# Substitutions in a nanobody against a HigA family antitoxin

The target is the HigA family addiction module antitoxin from Thalassospira, and the binder is a nanobody. Residues are numbered sequentially along each chain as shown.

Target sequence: MSMTARKPVSVGEMLVTEFMEPMELIQTALAEAMGVPRKHVNELCNNRRRITAETATVLARVFGNSAEFWINIQARNVLNSRLSSSANA

Starting nanobody sequence: QVQLVESGGGLVQAGGSLRLSCAASGNSFLAGLLGWYRQTPGSQRELVATILAASFDSAGNTNYVDSVKGRFTISGDNAKNTVYLQMSSLKPEDTAVYYCNLKQWDNSAGRLTHYWGQGTQVTVSS

Backbone model:
């Protein structure tokens, strides 16, 4: 048996690993494209800021995917956290 | 699927100028990273310049290799689905095949996908 369930990919992991790194985008460049401070992007990359519908829409515009793509990643992580807490009783 | 078509190459004397164009068909350029690369025979393609499609209006988020800074300008036009490379003060060492590149999310593949054009020859005579 695996005693650990595989965690869903976080928004920060997805953003850095699947978008920024392959495009060689540094945080300042993404911040300029999004119209936000670099600190905002740093917080997203490190999972220290939750995304809003507005942020998800802006990310989708930059990368060409959908706002739902980003919102769904966050939703899966929130759900996983709640289920894991229940299991630890 | 995106198809990229370069144009504007040709023969020019040193010190001259050319404007390269790269037009997309299929999906729009509204998102992703566009770039120009160049290649001489026997060498790997090298980056020349990049621009984020989201930044076409702001002139921000461009990047250039050092050898072309101050001489080349990358820009885009969302209405025409076209990215440009304005080349000035051309030197014989700028002679190469120039390729347009797009890195864009492909919903069908579920990943960033790289697209390349067929290339356009630029020849700078001394």
């Amino acid at each position: 048996m695996s005693m650990t369930a595989r965690k869903p990919v976080s928004v920060g992991e997805m953003l850095v690993t699947e978008f920024m790194e392959p495009m060689e985008l540094i945080q300042t460049a993404l911040a300029e494209a999004m119209g936000v401070p670099r600190k905002h992007v740093n917080e997203l990359c490190n999972n220290r800021r939750r995304i809003t519908a507005e942020t998800a829409t802006v990310l989708a515009r930059v990368f060409g995917n959908s706002a739902e793509f980003w919102i769904n990643i966050q939703a899966r992580n929130v759900l996983n956290s709640r289920l894991s807490s229940s299991a630890n009783a | 699927q995106v198809q990229l078509v370069e144009s504007g190459g040709g023969l020019v004397q040193a010190g001259g100028s050319l404007r390269l164009s790269c037009a997309a068909s299929g999906n729009s350029f509204l998102a992703g990273l566009l770039g120009w690369y160049r290649q001489t025979p026997g060498s790997q393609r090298e980056l020349v310049a990049t621009i984020l499609a989201a930044s076409f209006d702001s002139a921000g988020n461009t990047n250039y290799v050092d050898s072309v800074k101050g001489r080349f300008t990358i820009s885009g036009d969302n209405a025409k689905n076209t990215v440009y490379l304005q080349m000035s003060s051309l030197k014989p060492e700028d002679t190469a095949v120039y390729y347009c590149n797009l890195k864009q999310w492909d919903n069908s593949a579920g990943r960033l996908t790289h697209y390349w054009g067929q290339g356009t020859q630029v020849t700078v005579s001394s």

The structures and the outcomes below are all computed; none has been measured.

## W105L

The first design replaces W105, in CDR3 of the nanobody, with leucine. In the starting design the tryptophan side chain lies against the target's F19, N65 and F69, so it covers two aromatic residues and a polar one. The substitution keeps a nonpolar side chain but gives up the aromatic ring and much of the size.

The calculation strongly disfavors W105L, and the starting design remains the best design so far. The model finds no placement of this variant that it trusts, so there are no new contacts to compare. A likely reason is that leucine is too small to cover the surface that tryptophan covers.

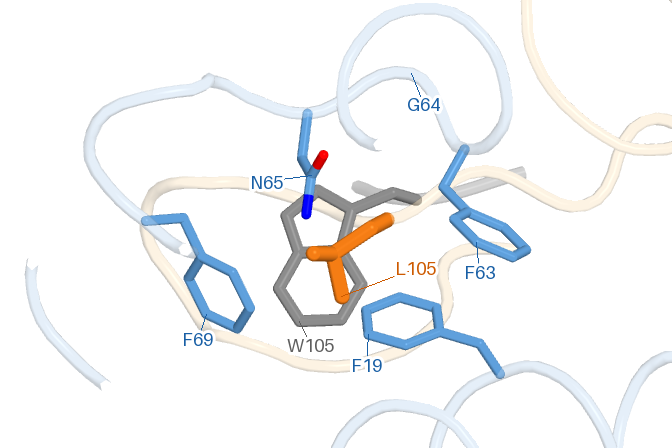
Close-up of W105L, with the old side chain in gray, the new one in orange and the target's F19, F63, G64, N65 and F69 in blue. In every panel, a dashed line is a polar contact in that particular model; the text counts only contacts that most of the models share.

## L30I

L30 sits in CDR1 and has no lasting contact with the target in the best design so far. The substitution L30I exchanges it for its isomer, a side chain of the same size and the same nonpolar character but a different branching.

The model sees essentially no difference between the two, and L30 is kept. The isoleucine has no steady contact with the target either. An exchange this conservative, at a position that does not take part in the interface, would be expected to matter little.

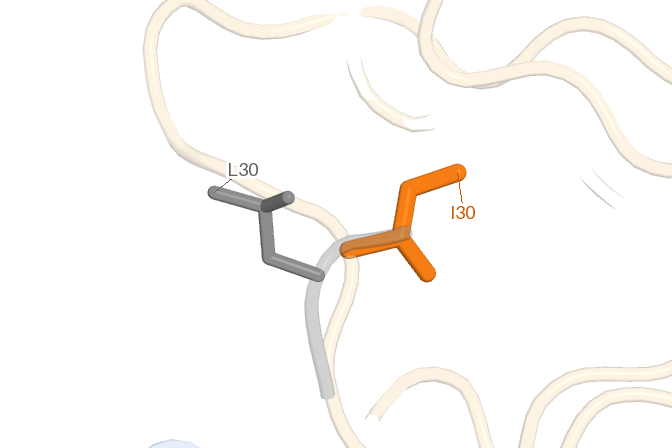
Close-up of L30I, where no target residue is close enough to be drawn.

## A54D

A54, in CDR2, rests its small methyl side chain against the target's V62. The substitution A54D puts a negative charge there, within possible reach of the target's positively charged R61.

The design is predicted to bind more weakly, so A54 stays. The expected attraction does appear in the model: D54 forms a salt bridge with R61 and touches both R61 and V62. The new contacts therefore do not explain the loss. One possibility is that placing a charge beside nonpolar V62 costs more than the salt bridge returns.

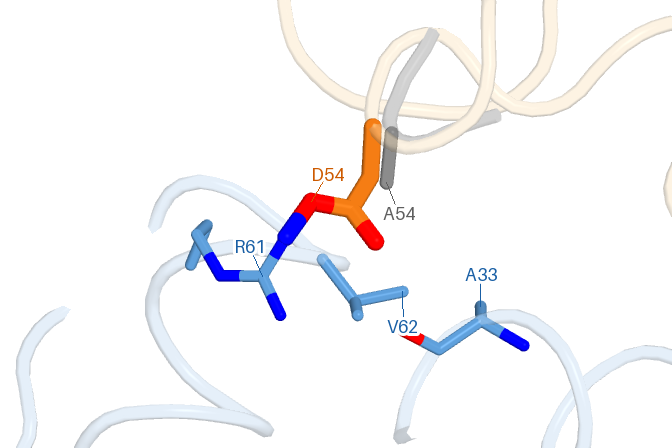
Close-up of A54D, with the target's A33, R61 and V62.

## G32L

G32 lies in CDR1 and has no side chain. Its contribution is a hydrogen bond between its own backbone and the backbone of the target's V62. The substitution G32L adds a bulky nonpolar side chain at this point of close approach.

By the model, this design is far less likely to bind, and G32 is retained. No trustworthy placement emerges, so the fate of the hydrogen bond cannot be read from the structure. The likely problem is size: where two backbones meet closely, there may be no room for leucine.

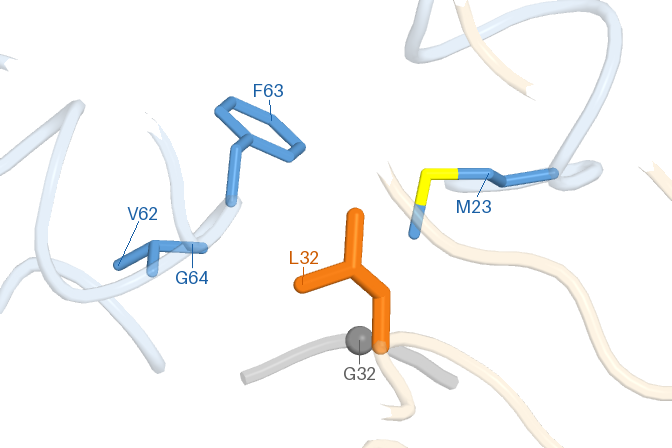
Close-up of G32L, with the target's M23, V62, F63 and G64.

## L52Y

L52, in CDR2, sets its side chain against the target's L25, a contact between two nonpolar residues. With L52Y the side chain becomes larger and aromatic, and it gains a polar hydroxyl group.

The result is a large predicted loss, and L52 is kept. Here too the model cannot settle on a reliable pose, which leaves no contacts to examine. Tyrosine's extra bulk, its hydroxyl group or both may suit this nonpolar spot poorly.

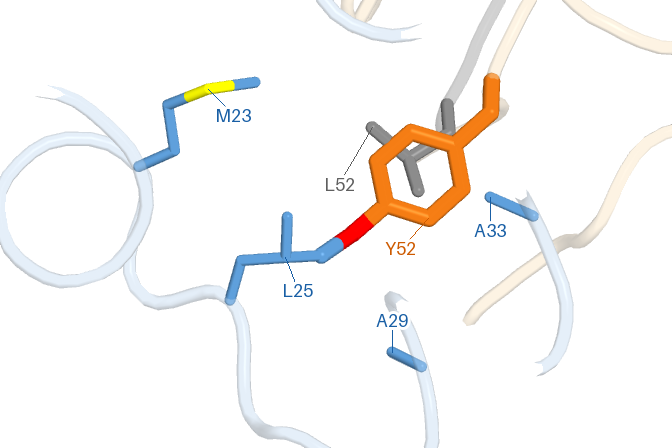
Close-up of L52Y, with the target's M23, L25, A29 and A33.

## A54I

This design returns to A54, the CDR2 alanine that touches the target's V62. The substitution A54I enlarges the side chain while keeping it nonpolar, so it offers more surface to V62 without adding charge.

The calculation rates the design about level with the best design so far, and the alanine is not replaced. I54 reaches both R61 and V62, one more target residue than before. That the position accepts isoleucine suggests there is space for a moderately larger nonpolar side chain, though filling it brings no clear predicted benefit.

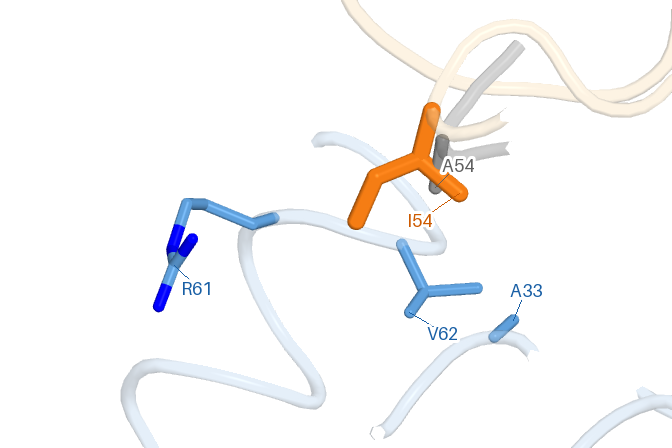
Close-up of A54I, with the target's A33, R61 and V62.

## Q104M

Q104 is a CDR3 residue next to W105. Its polar side chain makes no steady contact with the target. The substitution Q104M gives a side chain of similar length that is nonpolar and flexible.

The calculation favors this design, and Q104M is carried forward into the best design so far. The new contact is modest: M104 only grazes the target's F63 and G64. A plausible reason for the gain is that a nonpolar side chain is better suited than an amide to lying near the aromatic ring of F63.

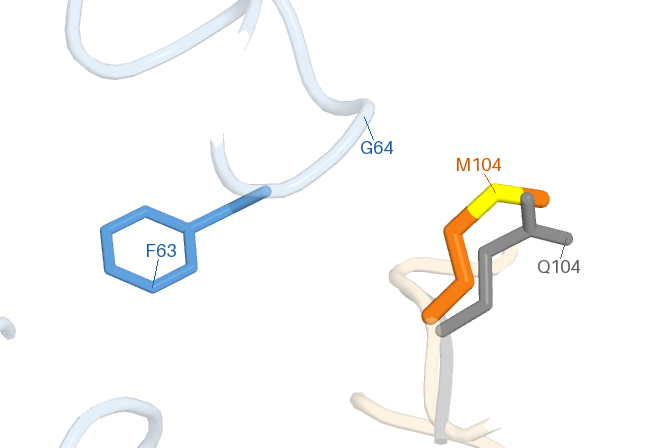
Close-up of Q104M, with the target's F63 and G64.

## L52W + W105A

Two substitutions are made together here. L52, in CDR2, touches the target's L25. W105, in CDR3, lies against the target's F19, G64, N65 and F69, and its backbone is hydrogen-bonded to the backbone of F63. L52W enlarges the first side chain, and W105A cuts the second back to a methyl group.

The pair is expected to be a weaker binder, and neither change is kept. W52 spreads over the target's M23, L25, A33, V62 and F63, while A105 keeps its backbone hydrogen bond but touches only N65. Elsewhere, K103 gains contact with M23, A54 loses A33 and V62, and N61 loses its hydrogen bond to the backbone of A29. The shortened side chain at 105 probably gives up valuable aromatic contact, but the pair does not show how much each substitution contributes.

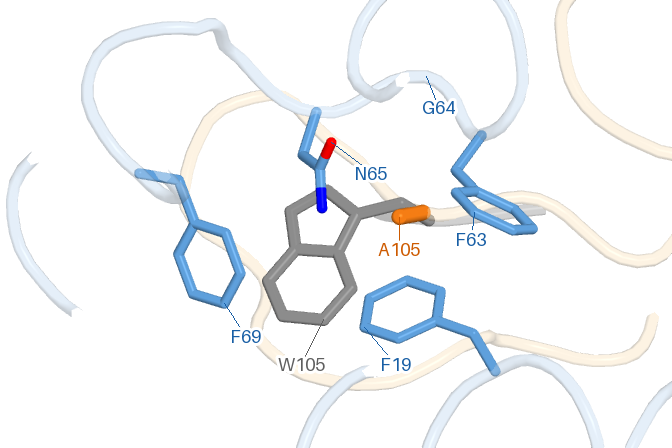
Close-up of W105A, with the target's F19, F63, G64, N65 and F69.

## A31E

A31 is a CDR1 residue whose small side chain sits against the target's F63. The substitution A31E replaces it with a longer, negatively charged side chain.

The model considers this design much less likely to bind, and A31 stays. It offers no dependable pose, so the new contacts are unknown. A reasonable inference is that a long, charged side chain is poorly matched to a spot where a small nonpolar one meets an aromatic ring.

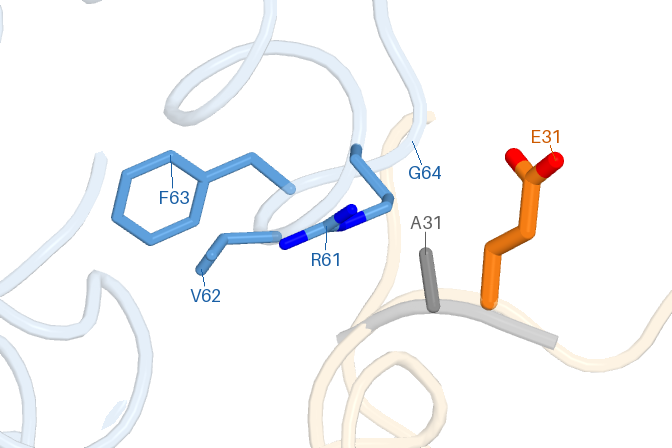
Close-up of A31E, with the target's R61, V62, F63 and G64.

## A31W

At the same CDR1 position, A31W introduces the largest of the natural side chains. The alanine it replaces touches the target's F63. Tryptophan is aromatic and mostly nonpolar, so this design tests bulk without a charge.

A31W is strongly disfavored by the calculation, and the alanine is kept. W31 touches the target's R61 and G64 but no longer F63, and A54 loses its contact with A33. The tryptophan is probably too large for the space that alanine occupies.

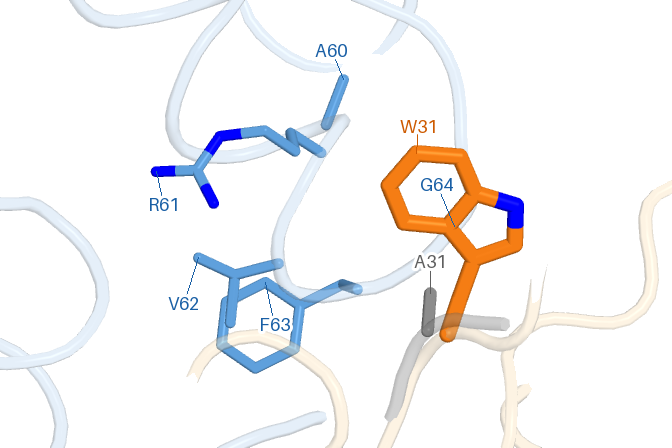
Close-up of A31W, with the target's A60, R61, V62, F63 and G64.

## F29V + A31V

This design changes two CDR1 residues. F29 lies at the margin, only brushing the target's R61, while A31 touches F63. F29V trims an aromatic side chain, and A31V adds a little nonpolar bulk.

Together they give a predicted loss, and both original residues are retained. V29 has no steady contact with the target. V31 holds on to F63 and adds G64, but A54 loses A33 and W105 loses G64. The added size at 31 may disturb its neighbors, though the two substitutions cannot be separated here.

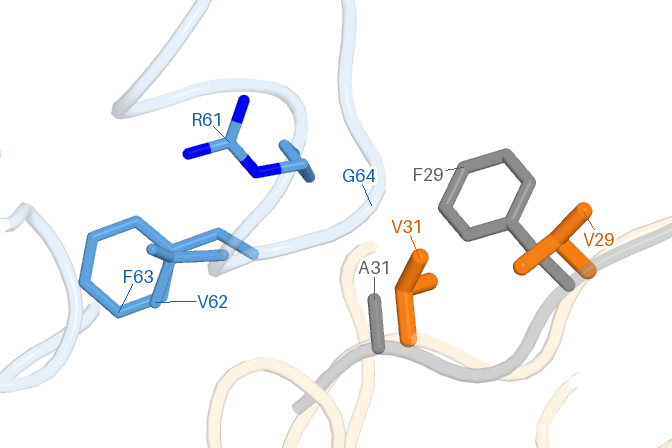
Close-up of A31V and F29V, with the target's R61, V62, F63 and G64.

## A31P

The substitution A31P keeps the CDR1 side chain small and nonpolar but closes it into a ring with the backbone. The alanine being replaced rests on the target's F63.

The design is predicted to bind far more weakly, and A31 remains. P31 touches the target's G64 in place of F63, and the contact between A54 and A33 is lost. Because proline stiffens the backbone, it may keep this part of CDR1 from adopting the shape that alanine allows.

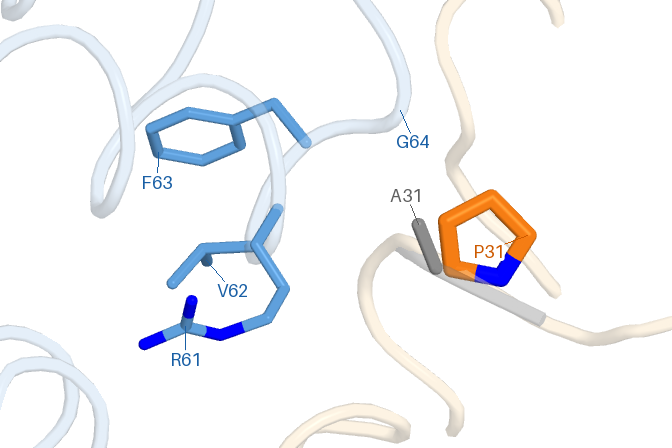
Close-up of A31P, with the target's R61, V62, F63 and G64.

## A31M

Methionine is long, flexible and nonpolar. A31M places it at the CDR1 position where alanine touches the target's F63.

By the model, the design is less likely to bind, and the alanine stays. M31 lies against R61 and G64 and loses F63. Some contacts are gained nearby: L52 reaches V62, and the K103 side chain forms a hydrogen bond to the backbone of P22. A54, however, loses A33. The gains evidently do not make up the difference, and the likeliest cause is again the size of the side chain at 31.

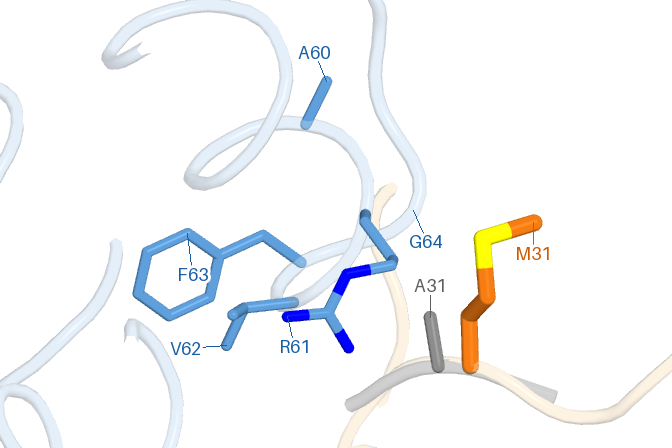
Close-up of A31M, with the target's A60, R61, V62, F63 and G64.

## L33K + L112M

L33, in CDR1, makes only slight contact with the target's M23. L112, in CDR3, sits firmly against F19, P22 and M23. L33K introduces a long, positively charged side chain, and L112M exchanges one nonpolar side chain for a more flexible one.

The pair is predicted to bind more tightly, and both substitutions are carried forward. The K33 side chain forms hydrogen bonds to the backbone of the target's M23 and E24 and also lies along M23. M112 touches the same three residues as L112 did. K103 gains M23, while A54 loses A33. The new hydrogen bonds offer a likely reason for the gain, but the substitutions arrive together and their shares remain unknown.

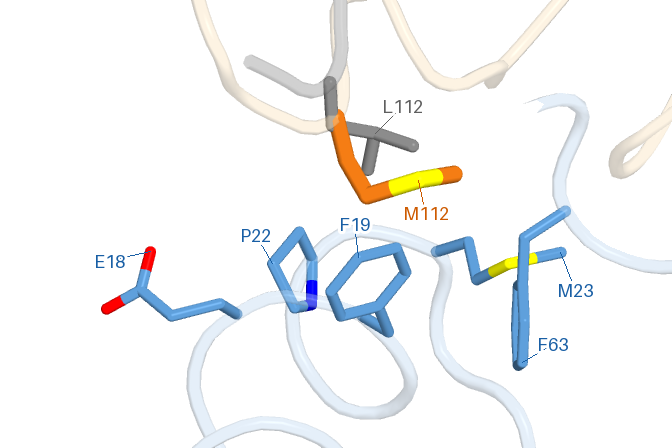
Close-up of L112M, with the target's E18, F19, P22, M23 and F63.

## K33F + A54F

In the best design so far, the K33 side chain is hydrogen-bonded to the backbone of the target's M23 and E24 and rests on M23, while A54 touches V62. This design places phenylalanine at both positions, trading a charge in CDR1 and a small side chain in CDR2 for two aromatic rings.

A large predicted loss follows, and neither substitution is kept. F33 touches M23 and L25, and F54 touches R61 and V62, but the hydrogen bonds from position 33 are gone. L52 shifts from L25 to A33, and N61 loses all its contact with A29. Phenylalanine cannot replace the side-chain hydrogen bonds of lysine, which may be part of the cause; the effect of F54 is not isolated.

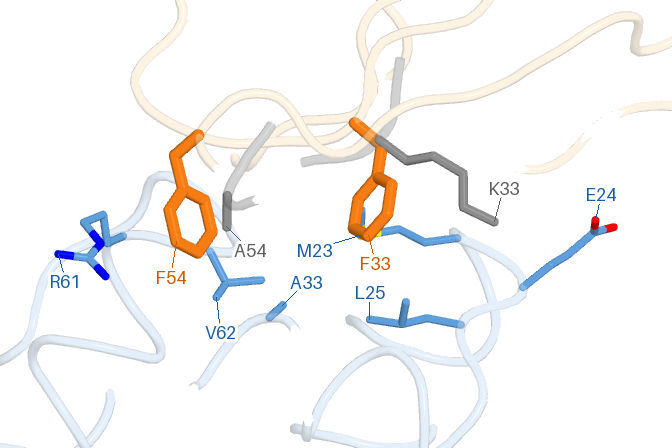
Close-up of K33F and A54F, with the target's M23, E24, L25, A33, R61 and V62.

## K103I

K103, in CDR3, lies against the target's M23. The substitution K103I removes its positive charge and leaves a shorter, branched, nonpolar side chain.

The calculation favors the design, and K103I joins the best design so far. I103 touches both P22 and M23. The change has a small cost nearby, as K33 loses its hydrogen bond to the backbone of E24 but keeps the one to M23. The gain probably reflects a better match between isoleucine and two nonpolar target residues.

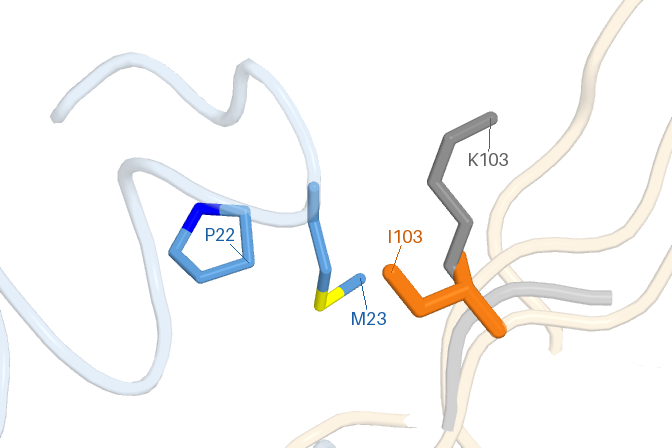
Close-up of K103I, with the target's P22 and M23.

## F29S

F29, at the edge of the interface in CDR1, just grazes the target's R61. F29S replaces this large aromatic side chain with a small polar one.

The predicted outcome is practically unchanged, and F29 is kept. S29 makes no steady contact with the target. Since the phenylalanine contributed so little contact, its removal would be expected to have little effect.

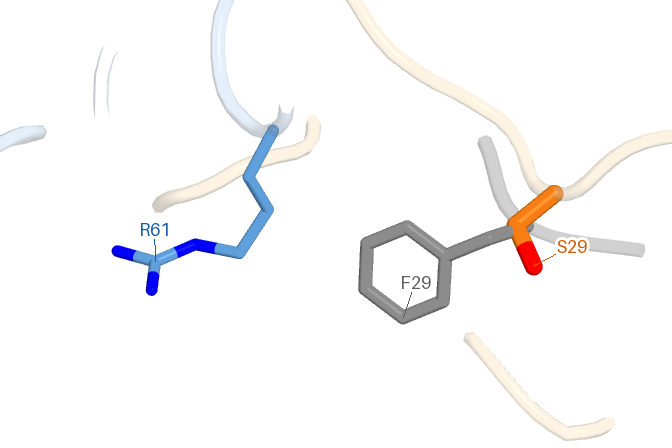
Close-up of F29S, with the target's R61.

## G32L + K33H

Two neighboring CDR1 residues change in this design. The backbone of G32 is hydrogen-bonded to the backbone of the target's V62, and the K33 side chain is hydrogen-bonded to the backbone of M23 while resting on that residue. G32L adds bulk, and K33H substitutes a shorter, aromatic side chain that can still form hydrogen bonds.

The design is expected to be a much weaker binder, and both residues are retained. L32 has no steady contact, and the hydrogen bond to V62 is lost. H33 still touches M23 but without a hydrogen bond. The damage extends further: A54 loses V62, N61 loses its hydrogen bond to A29, and I103 loses P22. Leucine's bulk at 32 is a likely contributor, while the part played by histidine stays unclear.

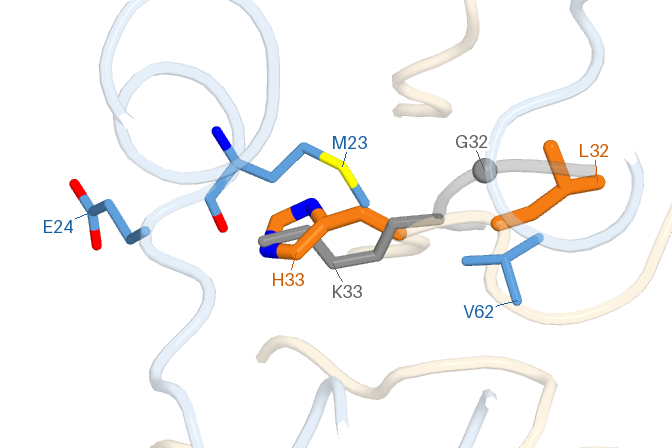
Close-up of G32L and K33H, with the target's M23, E24 and V62.

## A31V + M112V

This design pairs A31V in CDR1 with M112V in CDR3. A31 touches the target's F63, and M112 lies against F19, M23 and F63. The first substitution adds a little bulk, and the second shortens a long, flexible side chain.

The calculation disfavors the pair, and the best design so far stands. V31 touches G64 rather than F63, and V112 reaches F19 and P22 but loses M23 and F63. A54 loses V62, I103 loses P22, and W105 loses G64. Valine is probably too short at 112 to cover what methionine covers, although the change at 31 may matter as much.

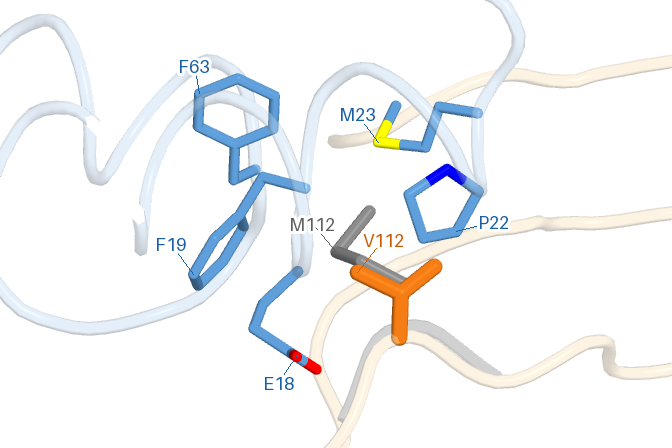
Close-up of M112V, with the target's E18, F19, P22, M23 and F63.

## The best design overall

The best design carries L33K, K103I, Q104M and L112M, and by the calculation it is a far stronger binder than the starting design.

Final nanobody sequence: QVQLVESGGGLVQAGGSLRLSCAASGNSFLAGKLGWYRQTPGSQRELVATILAASFDSAGNTNYVDSVKGRFTISGDNAKNTVYLQMSSLKPEDTAVYYCNLIMWDNSAGRMTHYWGQGTQVTVSS

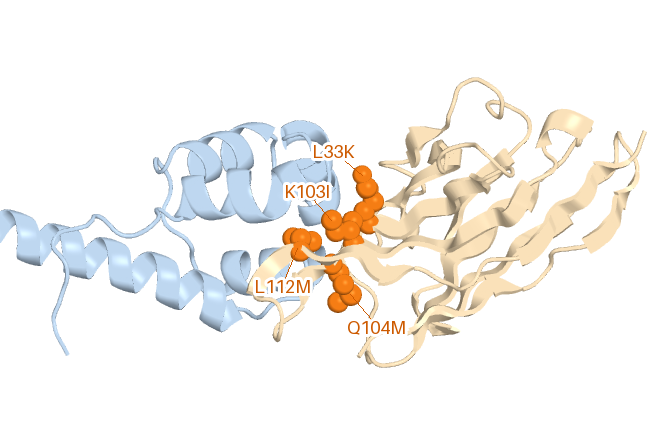
The whole final complex, with the target in pale blue, the binder in pale orange and the side chains that differ from the start shown as orange spheres.

## What this target wants from a binder

The predictions favor a nanobody that covers the target's nonpolar and aromatic patches closely and adds a few hydrogen bonds to its backbone. In CDR3, position 105 calls for tryptophan against F19 and F69: leucine alone is strongly disfavored, and alanine appears in a losing pair. Isoleucine at 103 suits P22 and M23, and methionine at 104 suits the neighborhood of F63. Methionine at 112 belongs to a favored pair and valine to a disfavored one, so the preference there is less certain.

In CDR1, position 31 should stay alanine. Glutamate, tryptophan, proline and methionine all lose on their own, and valine loses in two pairs. Position 32 should stay glycine, which meets V62 through its backbone. Lysine at 33 can form hydrogen bonds to the target's backbone, but it arrived together with L112M, and phenylalanine and histidine were tried there only in pairs.

In CDR2, leucine at 52 fits L25; tyrosine is strongly disfavored, and tryptophan loses in a pair. Position 54 accepts alanine or isoleucine but not aspartate, even with a salt bridge to R61. Positions 29 and 30 appear to matter little.

What to avoid, then, is bulk or charge where the chains meet closely in CDR1, and the loss of the large aromatic side chain in CDR3. A new contact is not in itself a predicted gain: several designs add contacts and are still expected to bind more weakly.